Tuning a minibinder against yeast YPL276W

The target was the putative uncharacterized protein YPL276W from Saccharomyces cerevisiae.

Target sequence: MSKGKVLLVLYEGGKHAEEQEKLLGCIENELGIRNFIEEQGYELVTTIDKDPEPTSTVDRELKDAEIVITTPFFPAYISRNRIAEAPNLKLCVTAGVGSDHVDLEAANERKITVTEVTGSNVVSVAEHVMATILVLIRNYNGGHQ

Starting binder: SSAEAARERRRVRRWFLENQREIEEEREETGDEELYEESLQELVAIFIALMYIVEKNADDDNN

Every structure and every effect on binding here was computed from a predicted interface, not measured.

The first mutant, I46Y/Y52F/K56W/N57S, ranked about level with the starting design, which remained the parent. Without its hydroxyl, binder residue 52 lost a hydrogen bond to target E66, and in a shifted pose it left a hydrophobic patch for target T115. The new W56 lay against target K90, L91 and T113, perhaps making up the loss.

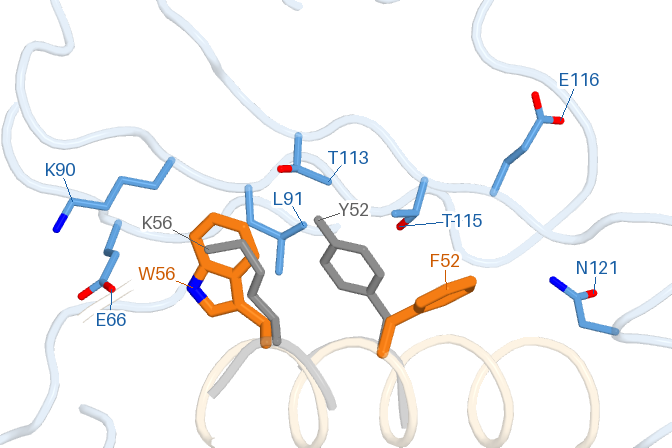
Y52F and K56W near target E66, K90, L91 and T115, with the old binder overlaid on the new pose, old side chains gray, new ones orange and target residues blue. Dashes in these pictures mark polar contacts in a single prediction; some don't hold up in repeat predictions, and the text doesn't count them.

R11T/E42H/L43I/Y52V was predicted to be tolerated, without displacing the parent. The binder shifted and gave up its salt bridge to target E39, while H42 hydrogen-bonded to target T71. The smaller V52 still reached target I67 and L91, suggesting that tyrosine was not indispensable there.

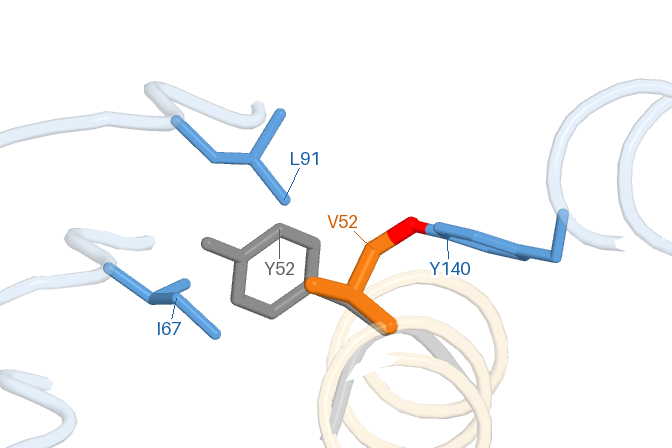
Y52V beside target I67, L91 and Y140, with the old binder overlaid on the new pose.

W15F/N19R/Q20E/Q41M left the ranking essentially unchanged and was set aside. Binder F15 settled against target G32, I33 and F36, and R19 reached target L24. Methionine at 41 simply met the same target residues as the glutamine had, G96 and V117.

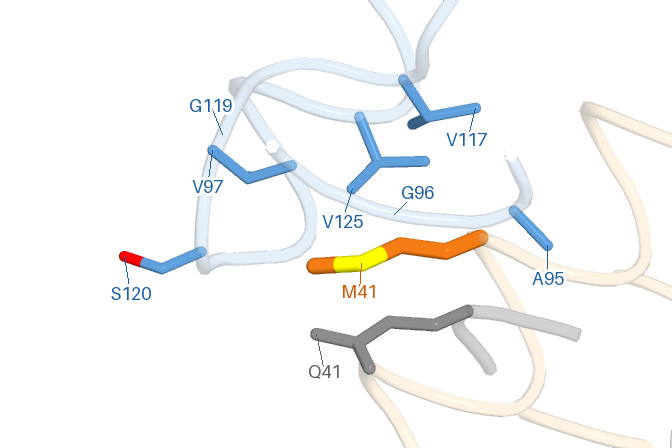
Q41M among target A95, G96, V117 and G119.

E8R/W15F/Q41M ranked worse. Binder R8 touched target Q40 without the hydrogen bond that glutamate had made, and the pose moved. Since the other two substitutions had just appeared in a neutral mutant, the arginine was the likeliest cause, though it was never tested alone.

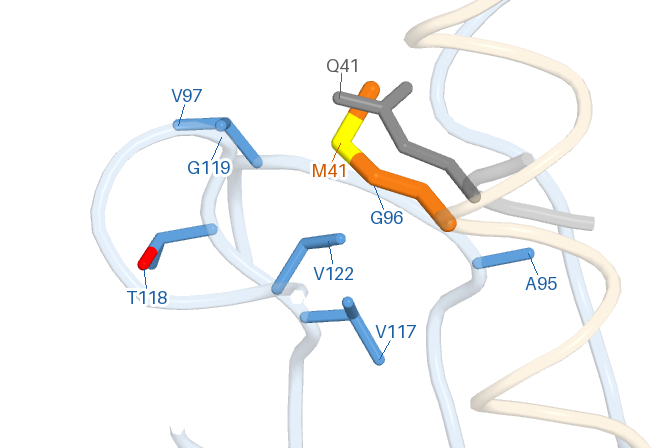
Q41M with target G96, V117 and V122.

V12M/W15E/Q20E/N57T was predicted to weaken binding. Binder N57 had hydrogen-bonded to target K3 and to both the side chain and backbone of target Q40, whereas threonine only grazed them. Losing that amide may have mattered, as may placing the charged E15 near the target's hydrophobic L31.

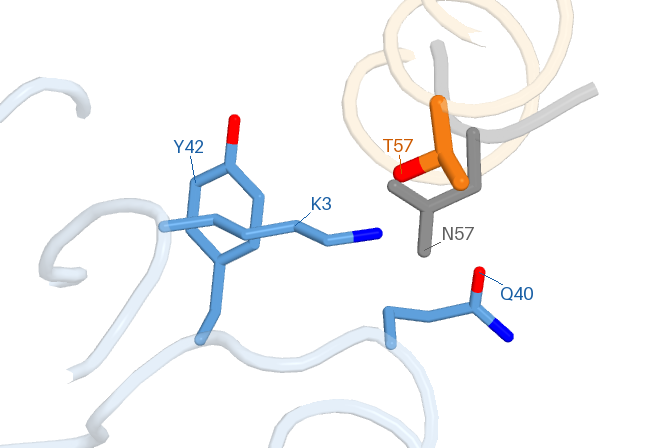
N57T next to target K3, Q40 and Y42.

E8N/E38K/Q41M ranked better and became the parent. Binder N8 kept the hydrogen bond to target Q40 and added contact with F36. K38 lay against target P72 as well as F73, a plausible use of lysine's long carbon chain, while M41 spread over target A95, V117, T118 and G119. Q41M had brought no gain in earlier combinations, so the benefit probably depended on its companions.

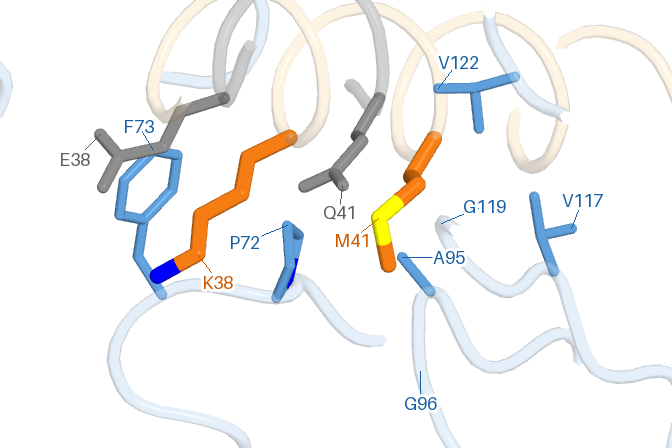
Q41M and E38K with target P72, F73, A95 and V117.

K38V/I46V/I48Y/K56Y was predicted to be severely damaging. Binder I48 had rested on target V93, but the tyrosine lay against target T115 and V117, and the whole binder shifted. Its N8 and W15 lost their packing against target F36 and L31. The ring may have been too bulky for the isoleucine's place, although the other substitutions could have contributed.

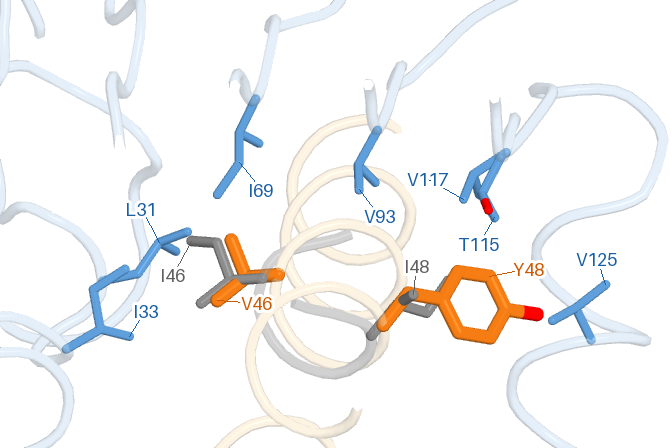
I48Y and I46V amid target L31, I33, V93, T115 and V117.

With N8E/E22A/E37L, the ranking hardly moved and the parent stayed. Restoring glutamate at binder position 8 preserved the hydrogen bond to target Q40 while dropping the F36 contact. A22 still touched target K22, and L37 only brushed target G119, giving the added hydrophobic surface little to do.

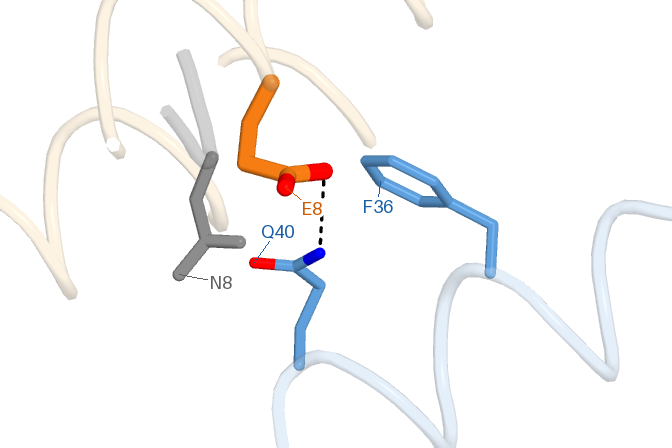
N8E beside target F36 and Q40.

N8E/Q20K/E22A was expected neither to help nor to hurt, and was not kept. Binder position 20 made no lasting target contact as glutamine or lysine, and E8 again bonded to target Q40. Together, the two reversions suggested that asparagine at 8 was not essential to the earlier gain.

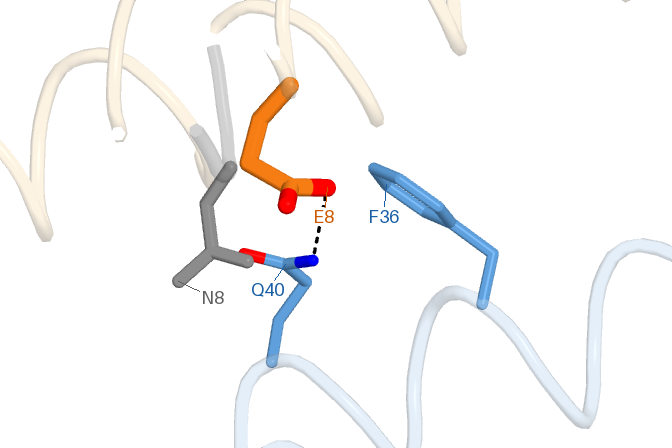
N8E and its target neighbors F36 and Q40.

N19R/E26L/V44T/D59A ranked slightly better, and all four substitutions were carried forward. Binder R19 and L26 turned glancing approaches into steady contacts, with target L24 and Q20 respectively. T44, similar in shape to valine, kept target V117 and added V125, while A59 stayed peripheral. The small gain may have come from this modest extra packing.

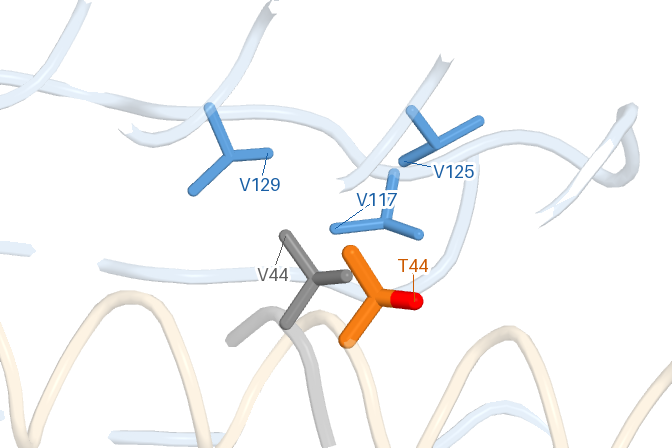
V44T with target V117, V125 and V129.

F16Y/E24R/E37M/S39L ranked alongside the new parent without replacing it. Binder Y16 reached target A126, M37 met target G119, and L39 nestled against target L23 and F73. These additions brought no net benefit, possibly because other contacts went missing, including the hydrogen bond from binder N8 to target Q40.

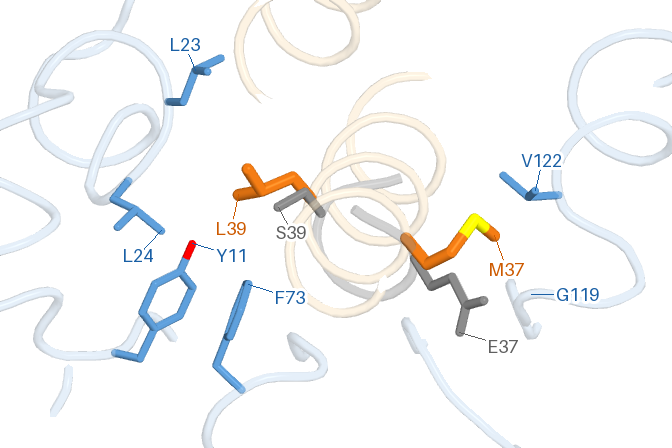
S39L and E37M near target L23, F73 and G119.

E22G/E24R/E42Q/N62D was predicted to be neutral, so the parent stood. Glutamine at binder position 42 retained glutamate's hydrogen bond to the backbone of target G25 and added one to T71, suggesting that no charge was needed there. G22 lost touch with target K22, while binder residues 24 and 62 stayed off the interface.

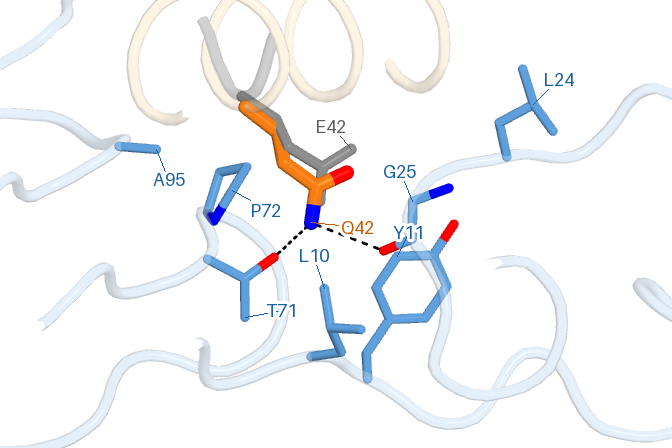
E42Q among target G25, T71 and P72.

R19Y/L26Y/L40N/T44M made little difference to the ranking and was not adopted. The binder's new tyrosines covered target Q20, K22, L23 and L31. N40 largely let go of target V122, but the longer M44 reached that residue along with V123 and A126, so one hydrophobic contact may have replaced another.

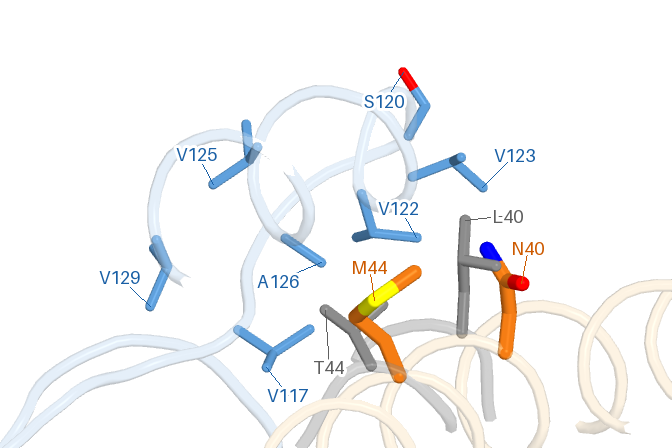
T44M and L40N with target V117, V122, V123 and A126.

L35I/E42W/K56L/N57W ranked far worse. Binder W42 reached target L8, L10 and I69 but forfeited the hydrogen bond to the G25 backbone. W57 merely leaned on target K3, where asparagine had bonded to both K3 and Q40. Large rings seemed a poor exchange for these polar interactions, though binder residue 35 also lost its hold on target F73.

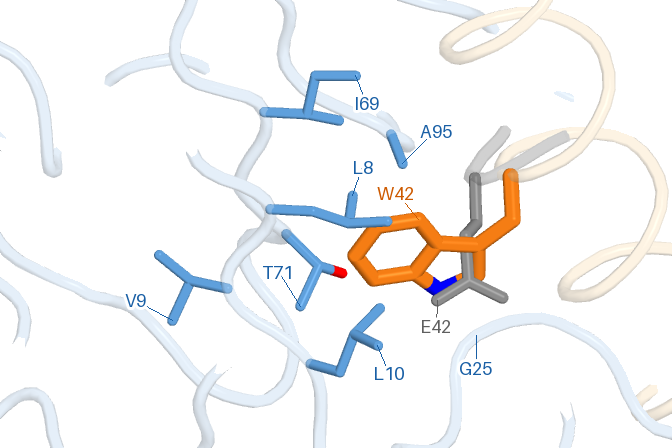
E42W surrounded by target L8, L10, G25, I69 and T71.

N8F/I48F/L50I/M51W was expected to hurt. Like the earlier tyrosine, phenylalanine at binder position 48 left target V93, this time for V117, V125 and A126. I50 kept target F36 but lost I37. The result again hinted that position 48 suited an aliphatic side chain, although neither aromatic was tried in isolation.

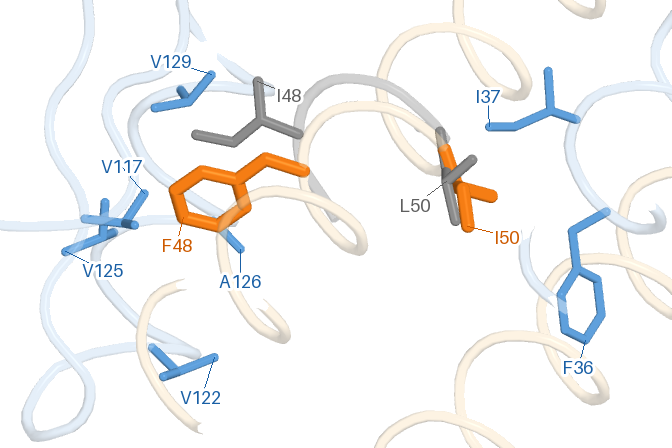
I48F and L50I near target F36, I37, V117 and V125.

E22P/F47S/I53V/N57Q was predicted to weaken binding sharply. Shrinking binder residues 47 and 53 removed their hydrophobic contacts with target V129 and I67, and Q57 bonded to target K3 but no longer to Q40. Proline may also have strained the binder's first helix, leaving several plausible causes.

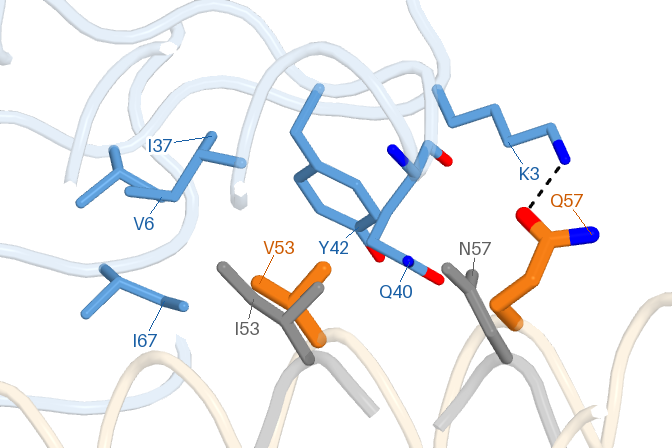
I53V and N57Q beside target K3, Q40, Y42 and I67.

F16Y/E42Q/D61A/N62D was predicted to be slightly advantageous and became the parent. Binder Q42 held the hydrogen bond to the target G25 backbone, Y16 only skimmed target V122, and residues 61 and 62 made no stable contact. Elsewhere, binder W15 regained its packing against target L31, and D60 bonded to target N141. E42Q and N62D had already appeared in a neutral mutant, and the contacts did not clearly explain this gain.

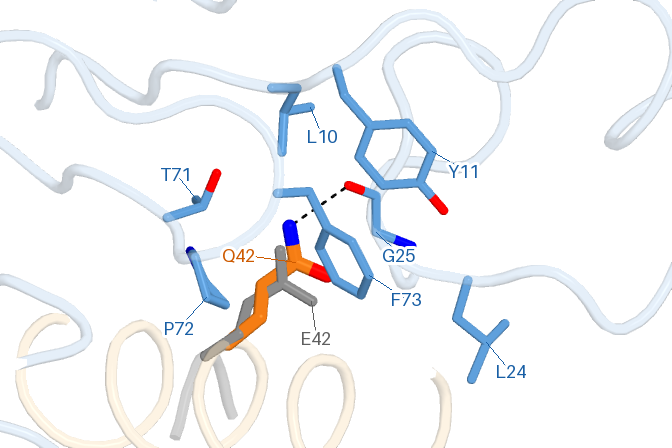
E42Q with target G25, P72 and F73.

Y16F/E37R/M41R/Q42E ranked about the same as the parent, which was retained. Binder R41 kept target V117 but lost P72 and T118, while E42 hydrogen-bonded to target T71. Undoing two recent substitutions at no evident cost suggested that the preferences for Y16 and Q42 were mild at most.

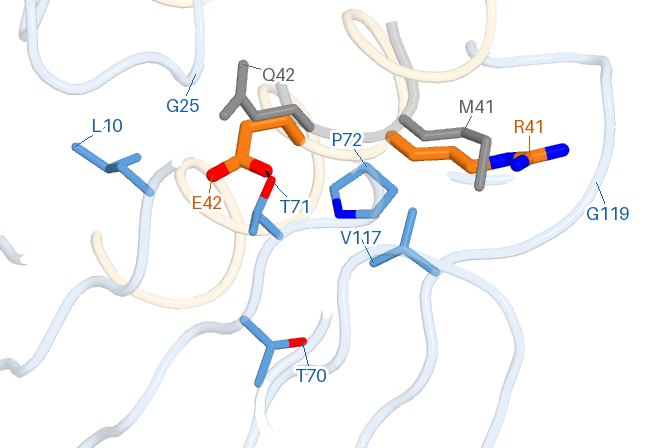
Q42E and M41R near target G25, T71, P72 and V117.

E24R/M41Q/L50M/K56R was predicted to be damaging. Binder R56 gained a salt bridge to target E66 and a hydrogen bond to Y140, but Q41 lost target P72 and T118, and M50 traded target I37 for I33. Both replacements tried for binder L50 thus lost target I37 in mutants that ranked worse, hinting that leucine's shape mattered.

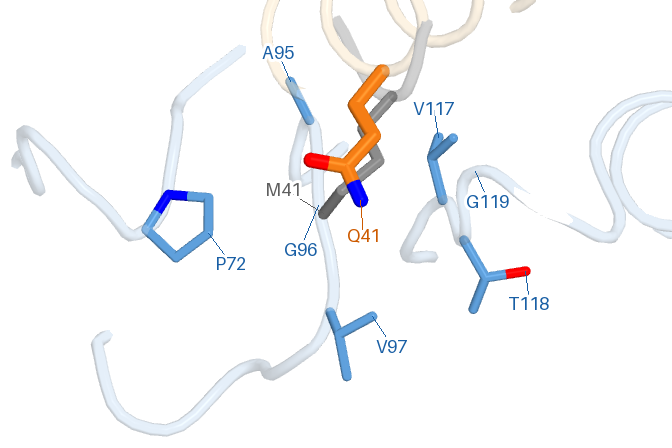
M41Q amid target P72, G96, V117 and T118.

The best design overall therefore carried E8N/F16Y/N19R/E26L/E38K/Q41M/E42Q/V44T/D59A/D61A/N62D. It ranked far better than the start, and its interface was predicted with confidence.

Final binder: SSAEAARNRRRVRRWYLERQREIEELREETGDEELYEKSLMQLTAIFIALMYIVEKNAADADN

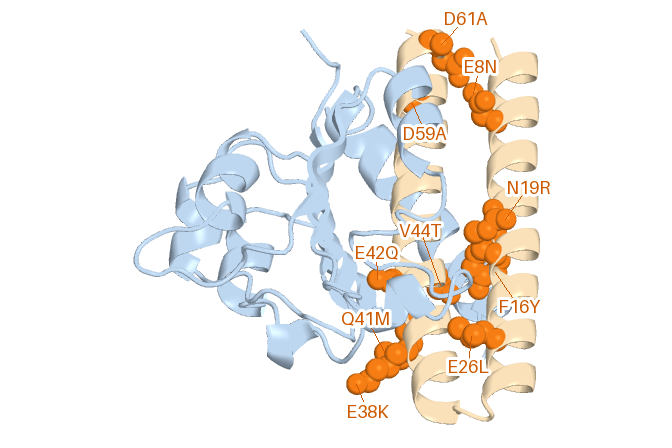
The final complex, with the target pale blue, the binder pale orange and side chains that differ from the start as orange spheres.

For this target, the predictions favored a binder whose second helix presented a well-fitted hydrophobic face: I46 against target L8, I33 and I69, F47 against A126, I48 against V93 and V129, L50 against F36 and I37, and I53 against Y42 and I67. Long, flexible side chains at binder positions 38 and 41, lysine and methionine in the best design, suited the target surface around P72, F73 and V117. The first helix added support, with binder W15, R19 and L26 covering target L23, L24 and L31.

The predictions also favored two polar anchors on the binder: asparagine at 57, bonding to target K3 and Q40, and glutamine or glutamate at 42, bonding to target G25 or T71. Serine at 57 and histidine at 42, which also made hydrogen bonds, appeared tolerable. Lower-ranking mutants argued against aromatics at binder position 48, tryptophan at 42 or 57, smaller residues at 47 and 53, replacements for L50 and proline within a helix. Because substitutions always came in groups, these preferences remained inferences, but added bulk and new contacts repeatedly failed to improve predicted binding when existing packing or hydrogen bonds were lost along the way.